Tuning a nanobody against a Parcubacteria RNA methyltransferase

Our starting design was a nanobody of 126 residues, modelled with all three of its binding loops against an RNA methyltransferase from the Parcubacteria group. The structures and binding verdicts you will hear about were all computed, and no experiment stands behind them.

The target sequence was: MAQRQVAVVLPSIRSAHNTGSFFRTADAAGVSKIYLAGYTAPPPHPHVLKVSLGAEESVPWEYCADPIDLATKLCDEGYQSVGVELTDYSVDFRKANYSDKVALWFGNEIHGLSPELQQLMDMMVKIPMHGLKESLNVSVAGGVMIYHVTHY

The starting nanobody was: QVQLVESGGGLVQAGGSLRLSCAASGRTLGVGAMGWFRQAQGKEREFVATIDLNISETYYTNSVKGRFTISRDDATNTVYLQMNSLKPEDTAIYYCAAIVRLLGLDLYTLANYDYWGQGTQVTVSS

Co-folded model of the target and the binder:
Amino acid sequence: MAQRQVAVVLPSIRSAHNTGSFFRTADAAGVSKIYLAGYTAPPPHPHVLKVSLGAEESVPWEYCADPIDLATKLCDEGYQSVGVELTDYSVDFRKANYSDKVALWFGNEIHGLSPELQQLMDMMVKIPMHGLKESLNVSVAGGVMIYHVTHY
Amino acid sequence: QVQLVESGGGLVQAGGSLRLSCAASGRTLGVGAMGWFRQAQGKEREFVATIDLNISETYYTNSVKGRFTISRDDATNTVYLQMNSLKPEDTAIYYCAAIVRLLGLDLYTLANYDYWGQGTQVTVSS
């Protein structure tokens, strides 16, 4: 079975540590590319490097200032854009159909994905919560989603 | 960008079967649902069946449940409506329709569908 081509998009991650964690997960899972945008601090930011531990050298990445422009660019390149967020209309990530080329979008730690970005997503998915907490840390959600979409 | 082309309509005796096809061309990513509506002469266009392409779930109006089956062929970006046990009241123009980004939209409302085909006539004689 051919493995999906998966990109990761971080349009507004506040924590450089969370960004660094995404690089490590992406390297481990075989993510094709990381896109950083807006607020997200890219390498060589010290706190990114402290966590990424060299993964930023093995995983291709680029910075795009405007996440709206980035969504359009990825659409034109044939990516399915999938927003990861717990909303009333997000579908269970395990039930969703993923294309051969997928861009996974992970939003701000506090505010999630902006309404403008959500309207540009082809699909919104969620990781269902069965305990008392209402959400997962974004880098933890990244680990769950990236491995599921890349390998399952 | 998305173009929808229906085929497979025609004249059939009551109790017979037809299979409608709807081929989607243009950008295939971002189409969240595809389905069928029909319009009998003198009536409003009504929902028949839709498949949610994001999760592969199917939905039917009550009058066709058990007789019609909607399916998809991922390789050809085509949706089919297999119509069995046809009745004269199934006579209508059948329209293929698509929702590009589903995002909380209900599947039964015509206004939520972004693209429409030209329609294909189905006539069921008694």

I number each chain sequentially, without an antibody scheme. In the nanobody's CDR1, R27 lay against target C75 and formed a salt bridge with D122, while L29 rested on target G78, Y79 and Q80. In CDR2, L53, N54 and S56 hydrogen-bonded to target N97, with N54 also touching M123 and I55 touching V91 and K95. In CDR3, R101 engaged target L120, M121 and D122, and L103 met target Y89 and Q119.

Each variant was made from the best design so far, the incumbent. Mutated positions always belong to the nanobody, and the residues they touch to the target.

The first variant changed V to F at position 100 and L to N at position 103. V100 had no steady partner, while L103 lay on target Y89 and Q119. Computed for this pair was far weaker binding, with no reliable pose. A polar amide may have been a poor substitute for leucine beside an aromatic ring, although the bulky phenylalanine could also have been responsible.

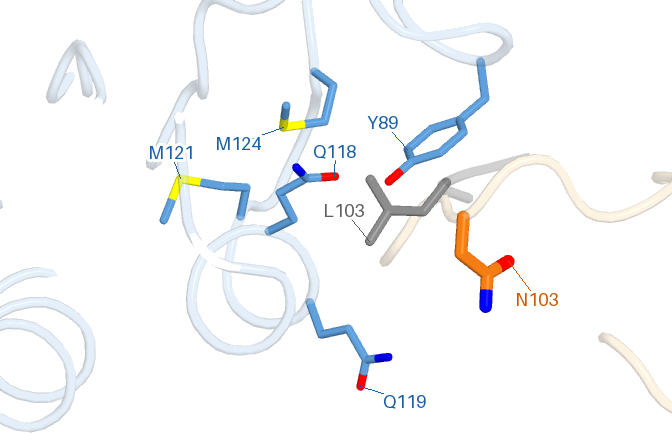
L to N at position 103 is overlaid on the earlier pose, with the old side chain gray, the new one orange, and target residues including Y89 and Q119 blue. Each close-up shows one of several predicted models, with close polar atoms joined by dashes; the text follows the consensus of the predictions, so the two can differ.

Next we looked at L to Y at position 29, where leucine touched target G78, Y79 and Q80. The predicted call was enhanced binding, and this became the incumbent. Tyrosine kept G78 and reached S99, while nanobody L103 picked up target M123. The longer side chain may have shifted the fit favorably.

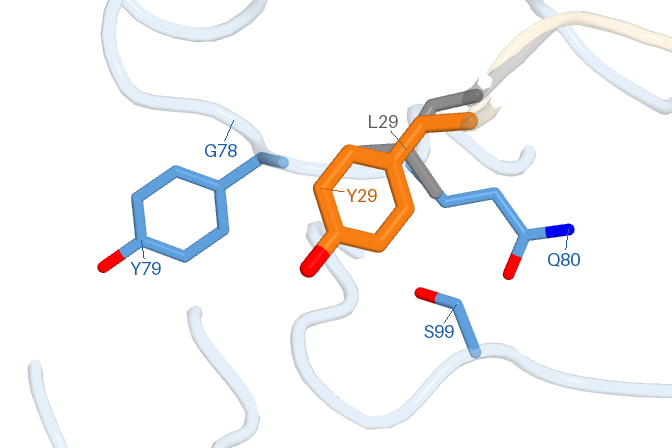
L to Y at position 29 is shown with target G78, Y79, Q80 and S99.

Then came L to P at position 53 and R to E at position 101. The L53 backbone bonded to target N97; R101 bonded to the L120 backbone and paired with D122. Predicted binding worsened greatly, and the complex could not be placed with confidence. Glutamate probably repelled D122, and proline may have distorted CDR2, but the effects were not separated.

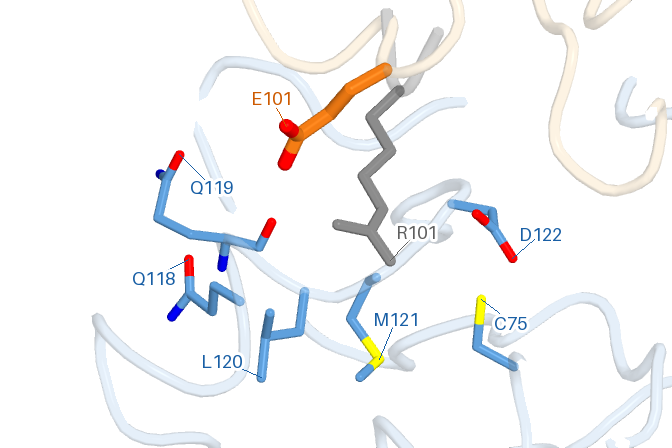
R to E at position 101 is overlaid on the earlier pose beside target L120, M121 and D122.

Another variant combined Y to L at position 29, G to S at position 30 and I to V at position 55. Y29 touched target G78 and S99, G30 grazed D122, and I55 sat on V91. Computed binding was essentially unaltered, so the incumbent stayed. L29 found no steady partner, S30 made only glancing contacts, and V55 touched V91 and K95. Valine, branched and nonpolar like isoleucine, seemed able to do the same job.

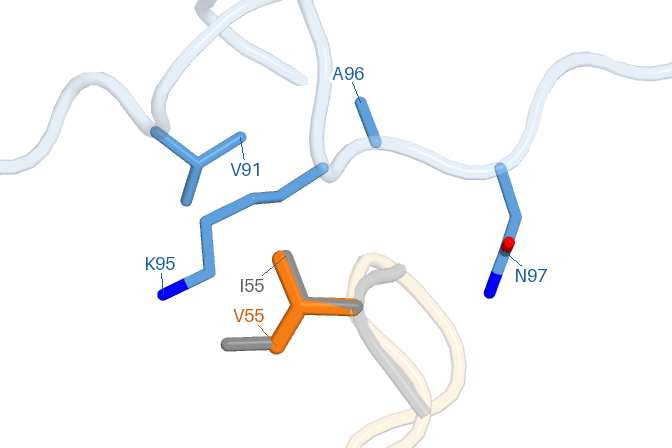
I to V at position 55 is shown with target V91 and K95.

We turned to Y to R at position 29 and N to L at position 54. Y29 lay on target G78 and S99; N54 bonded to N97 through its backbone and touched M123. The prediction was reduced binding. L54 kept those contacts and R29 moved onto C75 and D122, but nanobody R101 lost its D122 salt bridge and its bond to L120. The new arginine may have crowded R101 away.

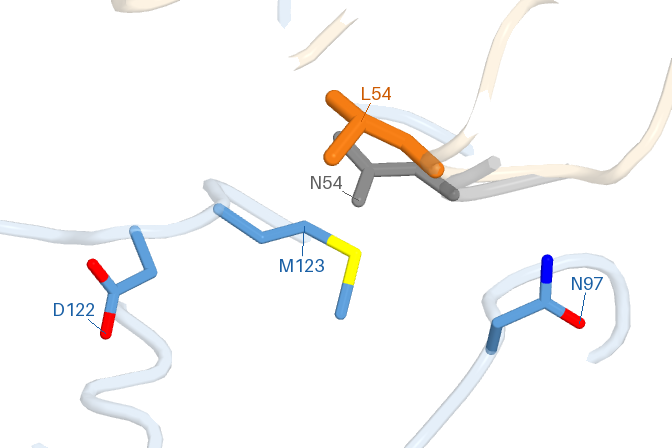
N to L at position 54 is shown with target N97, D122 and M123.

It was L to F at position 102 that came next, at a leucine that only brushed target D122. Modelled binding worsened sharply, and no dependable pose emerged. So faint a contact does not explain that; perhaps leucine supported the shape of CDR3.

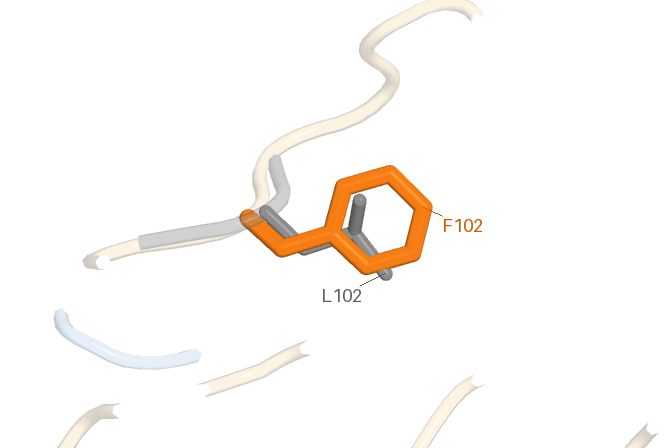
L to F at position 102 is shown, with no target residue near enough to draw.

The following variant paired I to M at position 55, which rested on target V91, with L to V at position 102, at the fringe of D122. The computation gave far weaker binding and no trustworthy placement. That fitted a structural role for L102, though the flexible methionine might also have hurt.

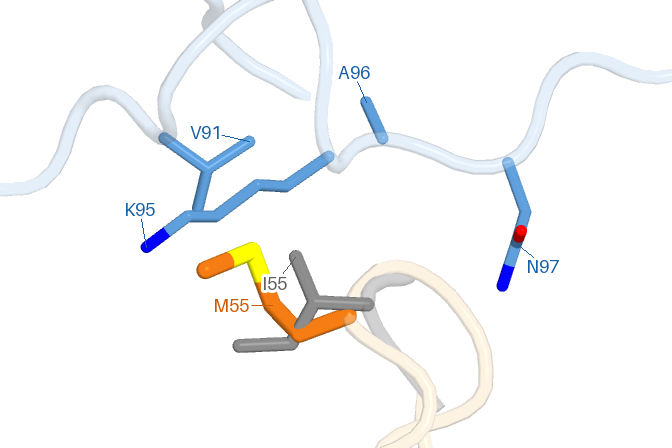
I to M at position 55 is overlaid on the earlier pose beside target V91 and K95.

We then looked at Y to T at position 29, I to H at position 55 and L to K at position 103. On the target, Y29 touched G78 and S99, I55 touched V91, and L103 touched Y89, Q119 and M123. The predicted call was greatly reduced binding, with the pose uncertain. Putting polar or charged groups against largely nonpolar partners was a plausible cause.

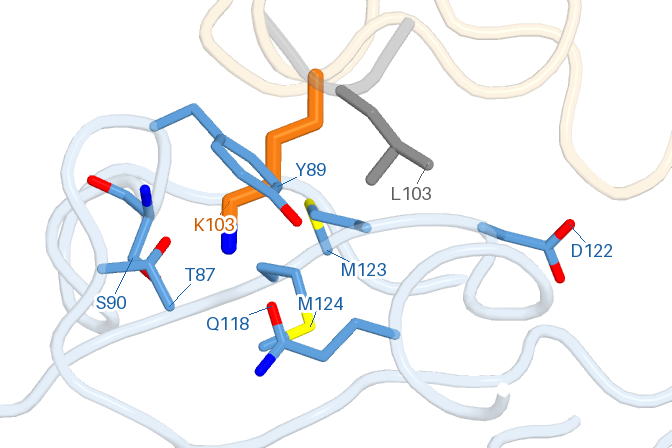
L to K at position 103 is overlaid on the earlier pose near target Y89, D122 and M123.

Next were Y to W at position 29, which met target G78 and S99, and N to K at position 54, which met N97 and M123. Binding was predicted to worsen greatly, and no convincing complex formed in the model. Either larger side chain might have been hard to accommodate.

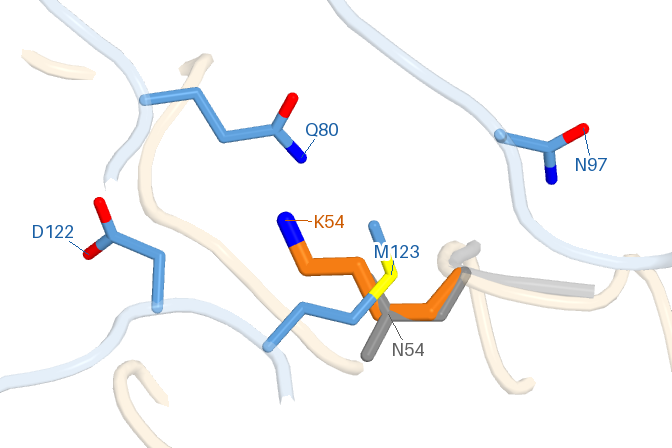
N to K at position 54 is shown with target Q80, N97, D122 and M123.

Then came Y to L at position 29 and T to L at position 58. Y29 lay on target G78 and S99, while T58 had no steady contact. Computed for this pair was tighter binding, making it the incumbent. L29 returned to G78, Y79 and Q80, and L58 found no regular partner. Only position 58 now differed from the start, so the gain over that design belonged to L58. It may have acted indirectly, by steadying CDR2.

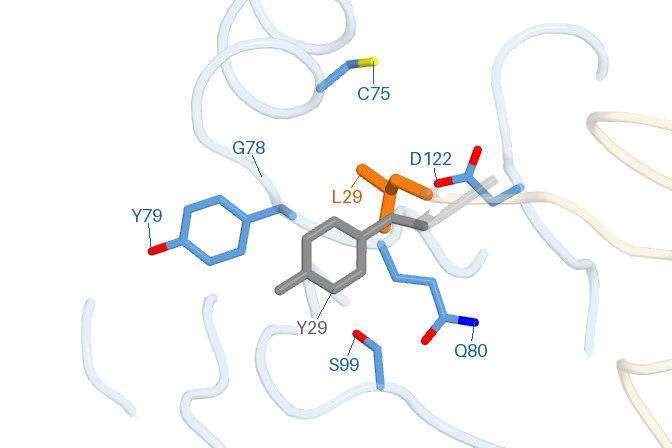
Y to L at position 29 is shown with target G78, Y79, Q80 and S99.

On that background we looked at L to V at position 53, I to S at position 55 and L to F at position 103. L53 bonded to target N97, I55 covered V91 and K95, and L103 met Y89, Q119 and M123. The prediction was much reduced binding. V53 kept the backbone bond, but S55 only skimmed the surface. F103 spread across Y89 and M121 through M124, while nanobody L29 and R101 lost some packing. Serine may have been too small and polar, and the ring may have displaced neighboring contacts.

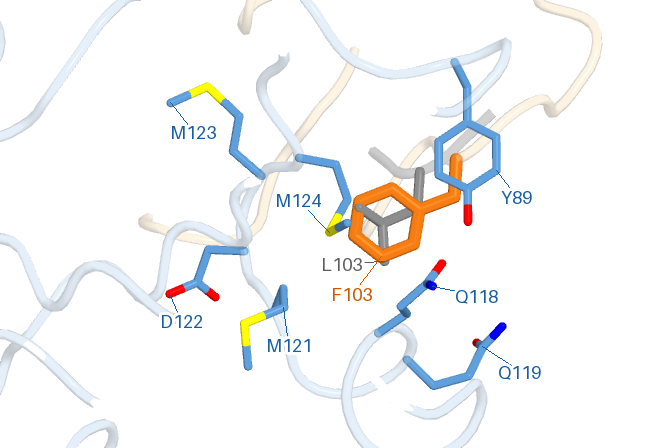
L to F at position 103 is shown with target Y89, Q119 and M121 through M124.

It was R to Y at position 27 that followed. In the incumbent, this arginine merely grazed target D76. Predicted binding worsened severely, leaving no reliable pose. The contacts offered little explanation, though a longer-range attraction to the acidic D76 and D122 might have mattered.

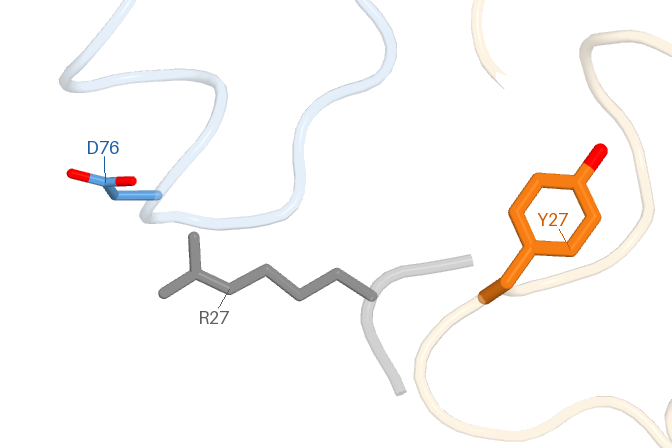
R to Y at position 27 is shown with target D76.

Another variant changed N to G at position 54 and S to T at position 56. Both old residues bonded to target N97, and N54 also leaned on M123. Computed binding was far weaker. The N97 bonds survived, yet neither G54 nor nanobody L103 held contact with M123. Lost packing or a looser loop could have been the cost, with threonine's share unknown.

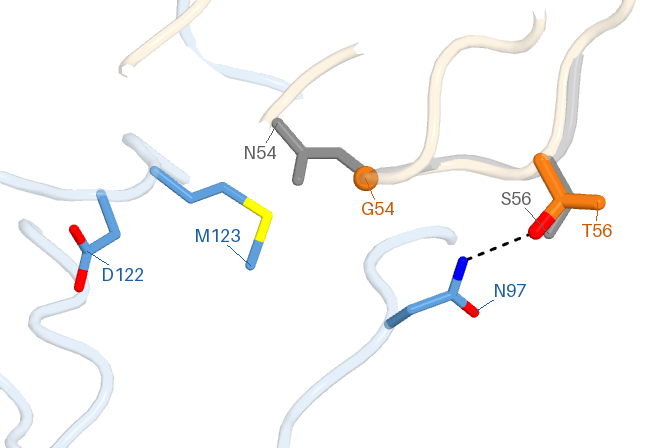
N to G at position 54 and S to T at position 56 are shown with target N97, D122 and M123.

We moved to R to Y at position 27, L to S at position 29 and I to L at position 55. R27 brushed target D76, L29 covered G78 through Q80, and I55 met V91 and K95. The predicted call was reduced binding. Y27 had no steady partner, S29 hydrogen-bonded to D122, and L55 kept both contacts. The drop was smaller than with Y27 alone, so the new bond may have partly compensated.

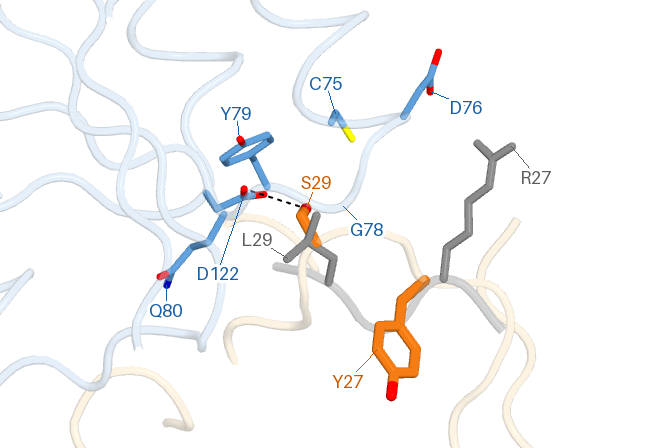
L to S at position 29 and R to Y at position 27 are shown with target D76, G78, Q80 and D122.

Then came G to I at position 30, V to R at position 100 and Y to R at position 108. G30 scarcely reached target D122, and the other two had no steady contact. Modelled binding improved, and this became the incumbent. I30 settled against Q80 and D122, R100 formed a salt bridge with D122, and R108 had no regular partner. Nanobody L29 let go of G78 through Q80. The new packing and charge pairing probably outweighed that loss, though no mutation could be credited alone.

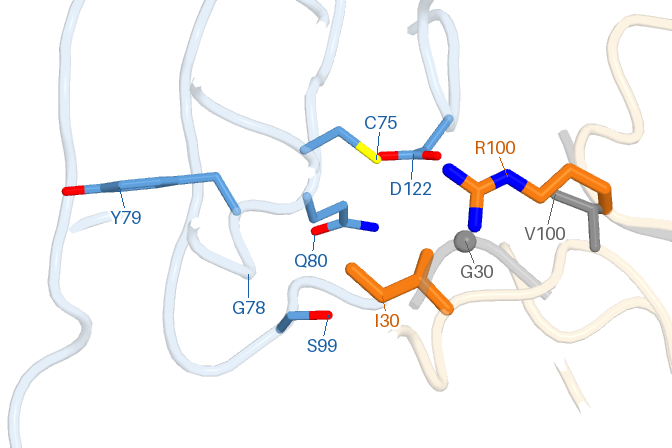
G to I at position 30 and V to R at position 100 are shown with target Q80, S99 and D122.

The next variant made I to V at position 30, S to I at position 56 and G to S at position 104. I30 lay on target Q80 and D122, S56 bonded to N97, and G104 grazed Y89. The computation returned far weaker binding and no credible pose. Losing the hydroxyl at 56 was one likely cost, and CDR3 may have needed glycine's flexibility.

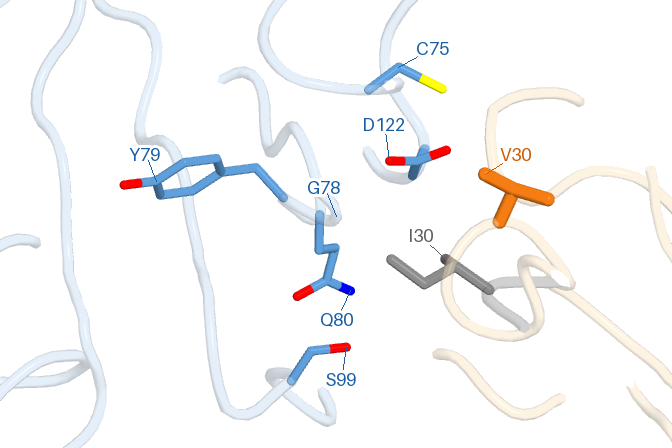
I to V at position 30 is overlaid on the earlier pose beside target Q80 and D122.

We also looked at I to G at position 30, L to N at position 103 and R to Y at position 108. I30 touched target Q80 and D122, L103 touched Y89 and Q119, and R108 had no steady partner. The predicted call was greatly reduced binding. G30 only brushed D122 and N103 kept just Y89, although nanobody L29 regained its old patch. Giving up nonpolar packing in two loops was the probable cause.

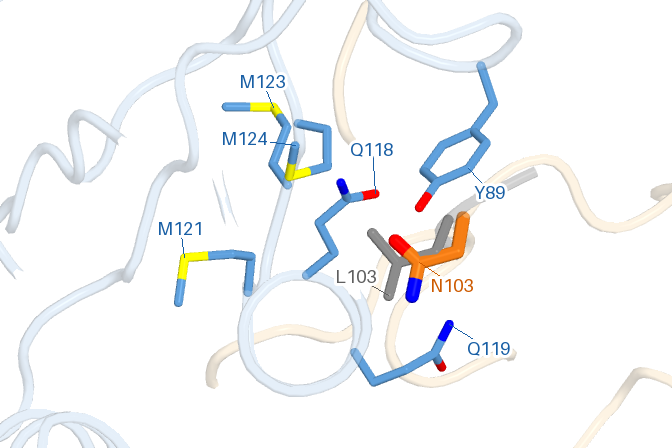
L to N at position 103 is shown with target Y89, Q119 and M123.

The best design overall therefore carried G to I at position 30, T to L at position 58, V to R at position 100 and Y to R at position 108. It had a confidently modelled interface and was predicted to bind far better than the start.

Its sequence was: QVQLVESGGGLVQAGGSLRLSCAASGRTLIVGAMGWFRQAQGKEREFVATIDLNISELYYTNSVKGRFTISRDDATNTVYLQMNSLKPEDTAIYYCAAIRRLLGLDLRTLANYDYWGQGTQVTVSS

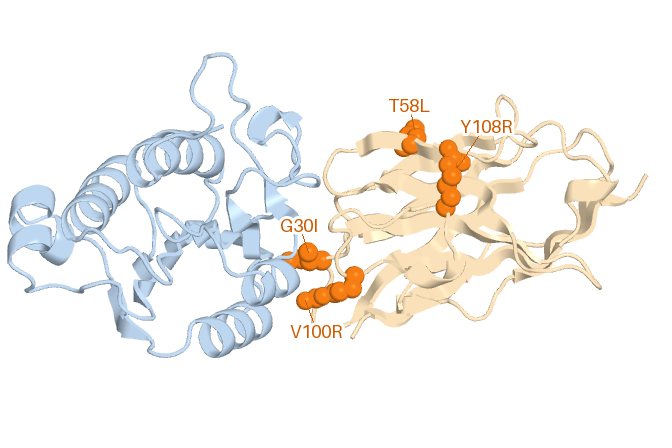
The whole final complex is shown with the target pale blue, the nanobody pale orange, and side chains that differ from the start as orange spheres.

So what did this target want? The predictions favored positive charge at target D122, supplied by nanobody R100 and R101, with R101 also bonding to the L120 backbone. They favored aliphatic side chains around it: I30 on target Q80 and D122, isoleucine or perhaps valine at 55 on V91 and K95, and L103 on Y89 and Q119. In CDR2, they favored holding target N97 through the backbones of 53 and 54 and a serine at 56, with N54 against M123. Leucine at 58 helped without steady contact.

The predictions argued against aromatic replacements for nanobody R27 and L102, however peripheral those looked. More tentatively, because these mutations came in groups, they argued against an acid at 101, proline at 53, replacing N54 or S56, polar side chains at 55 or 103, and a bulky ring at 103.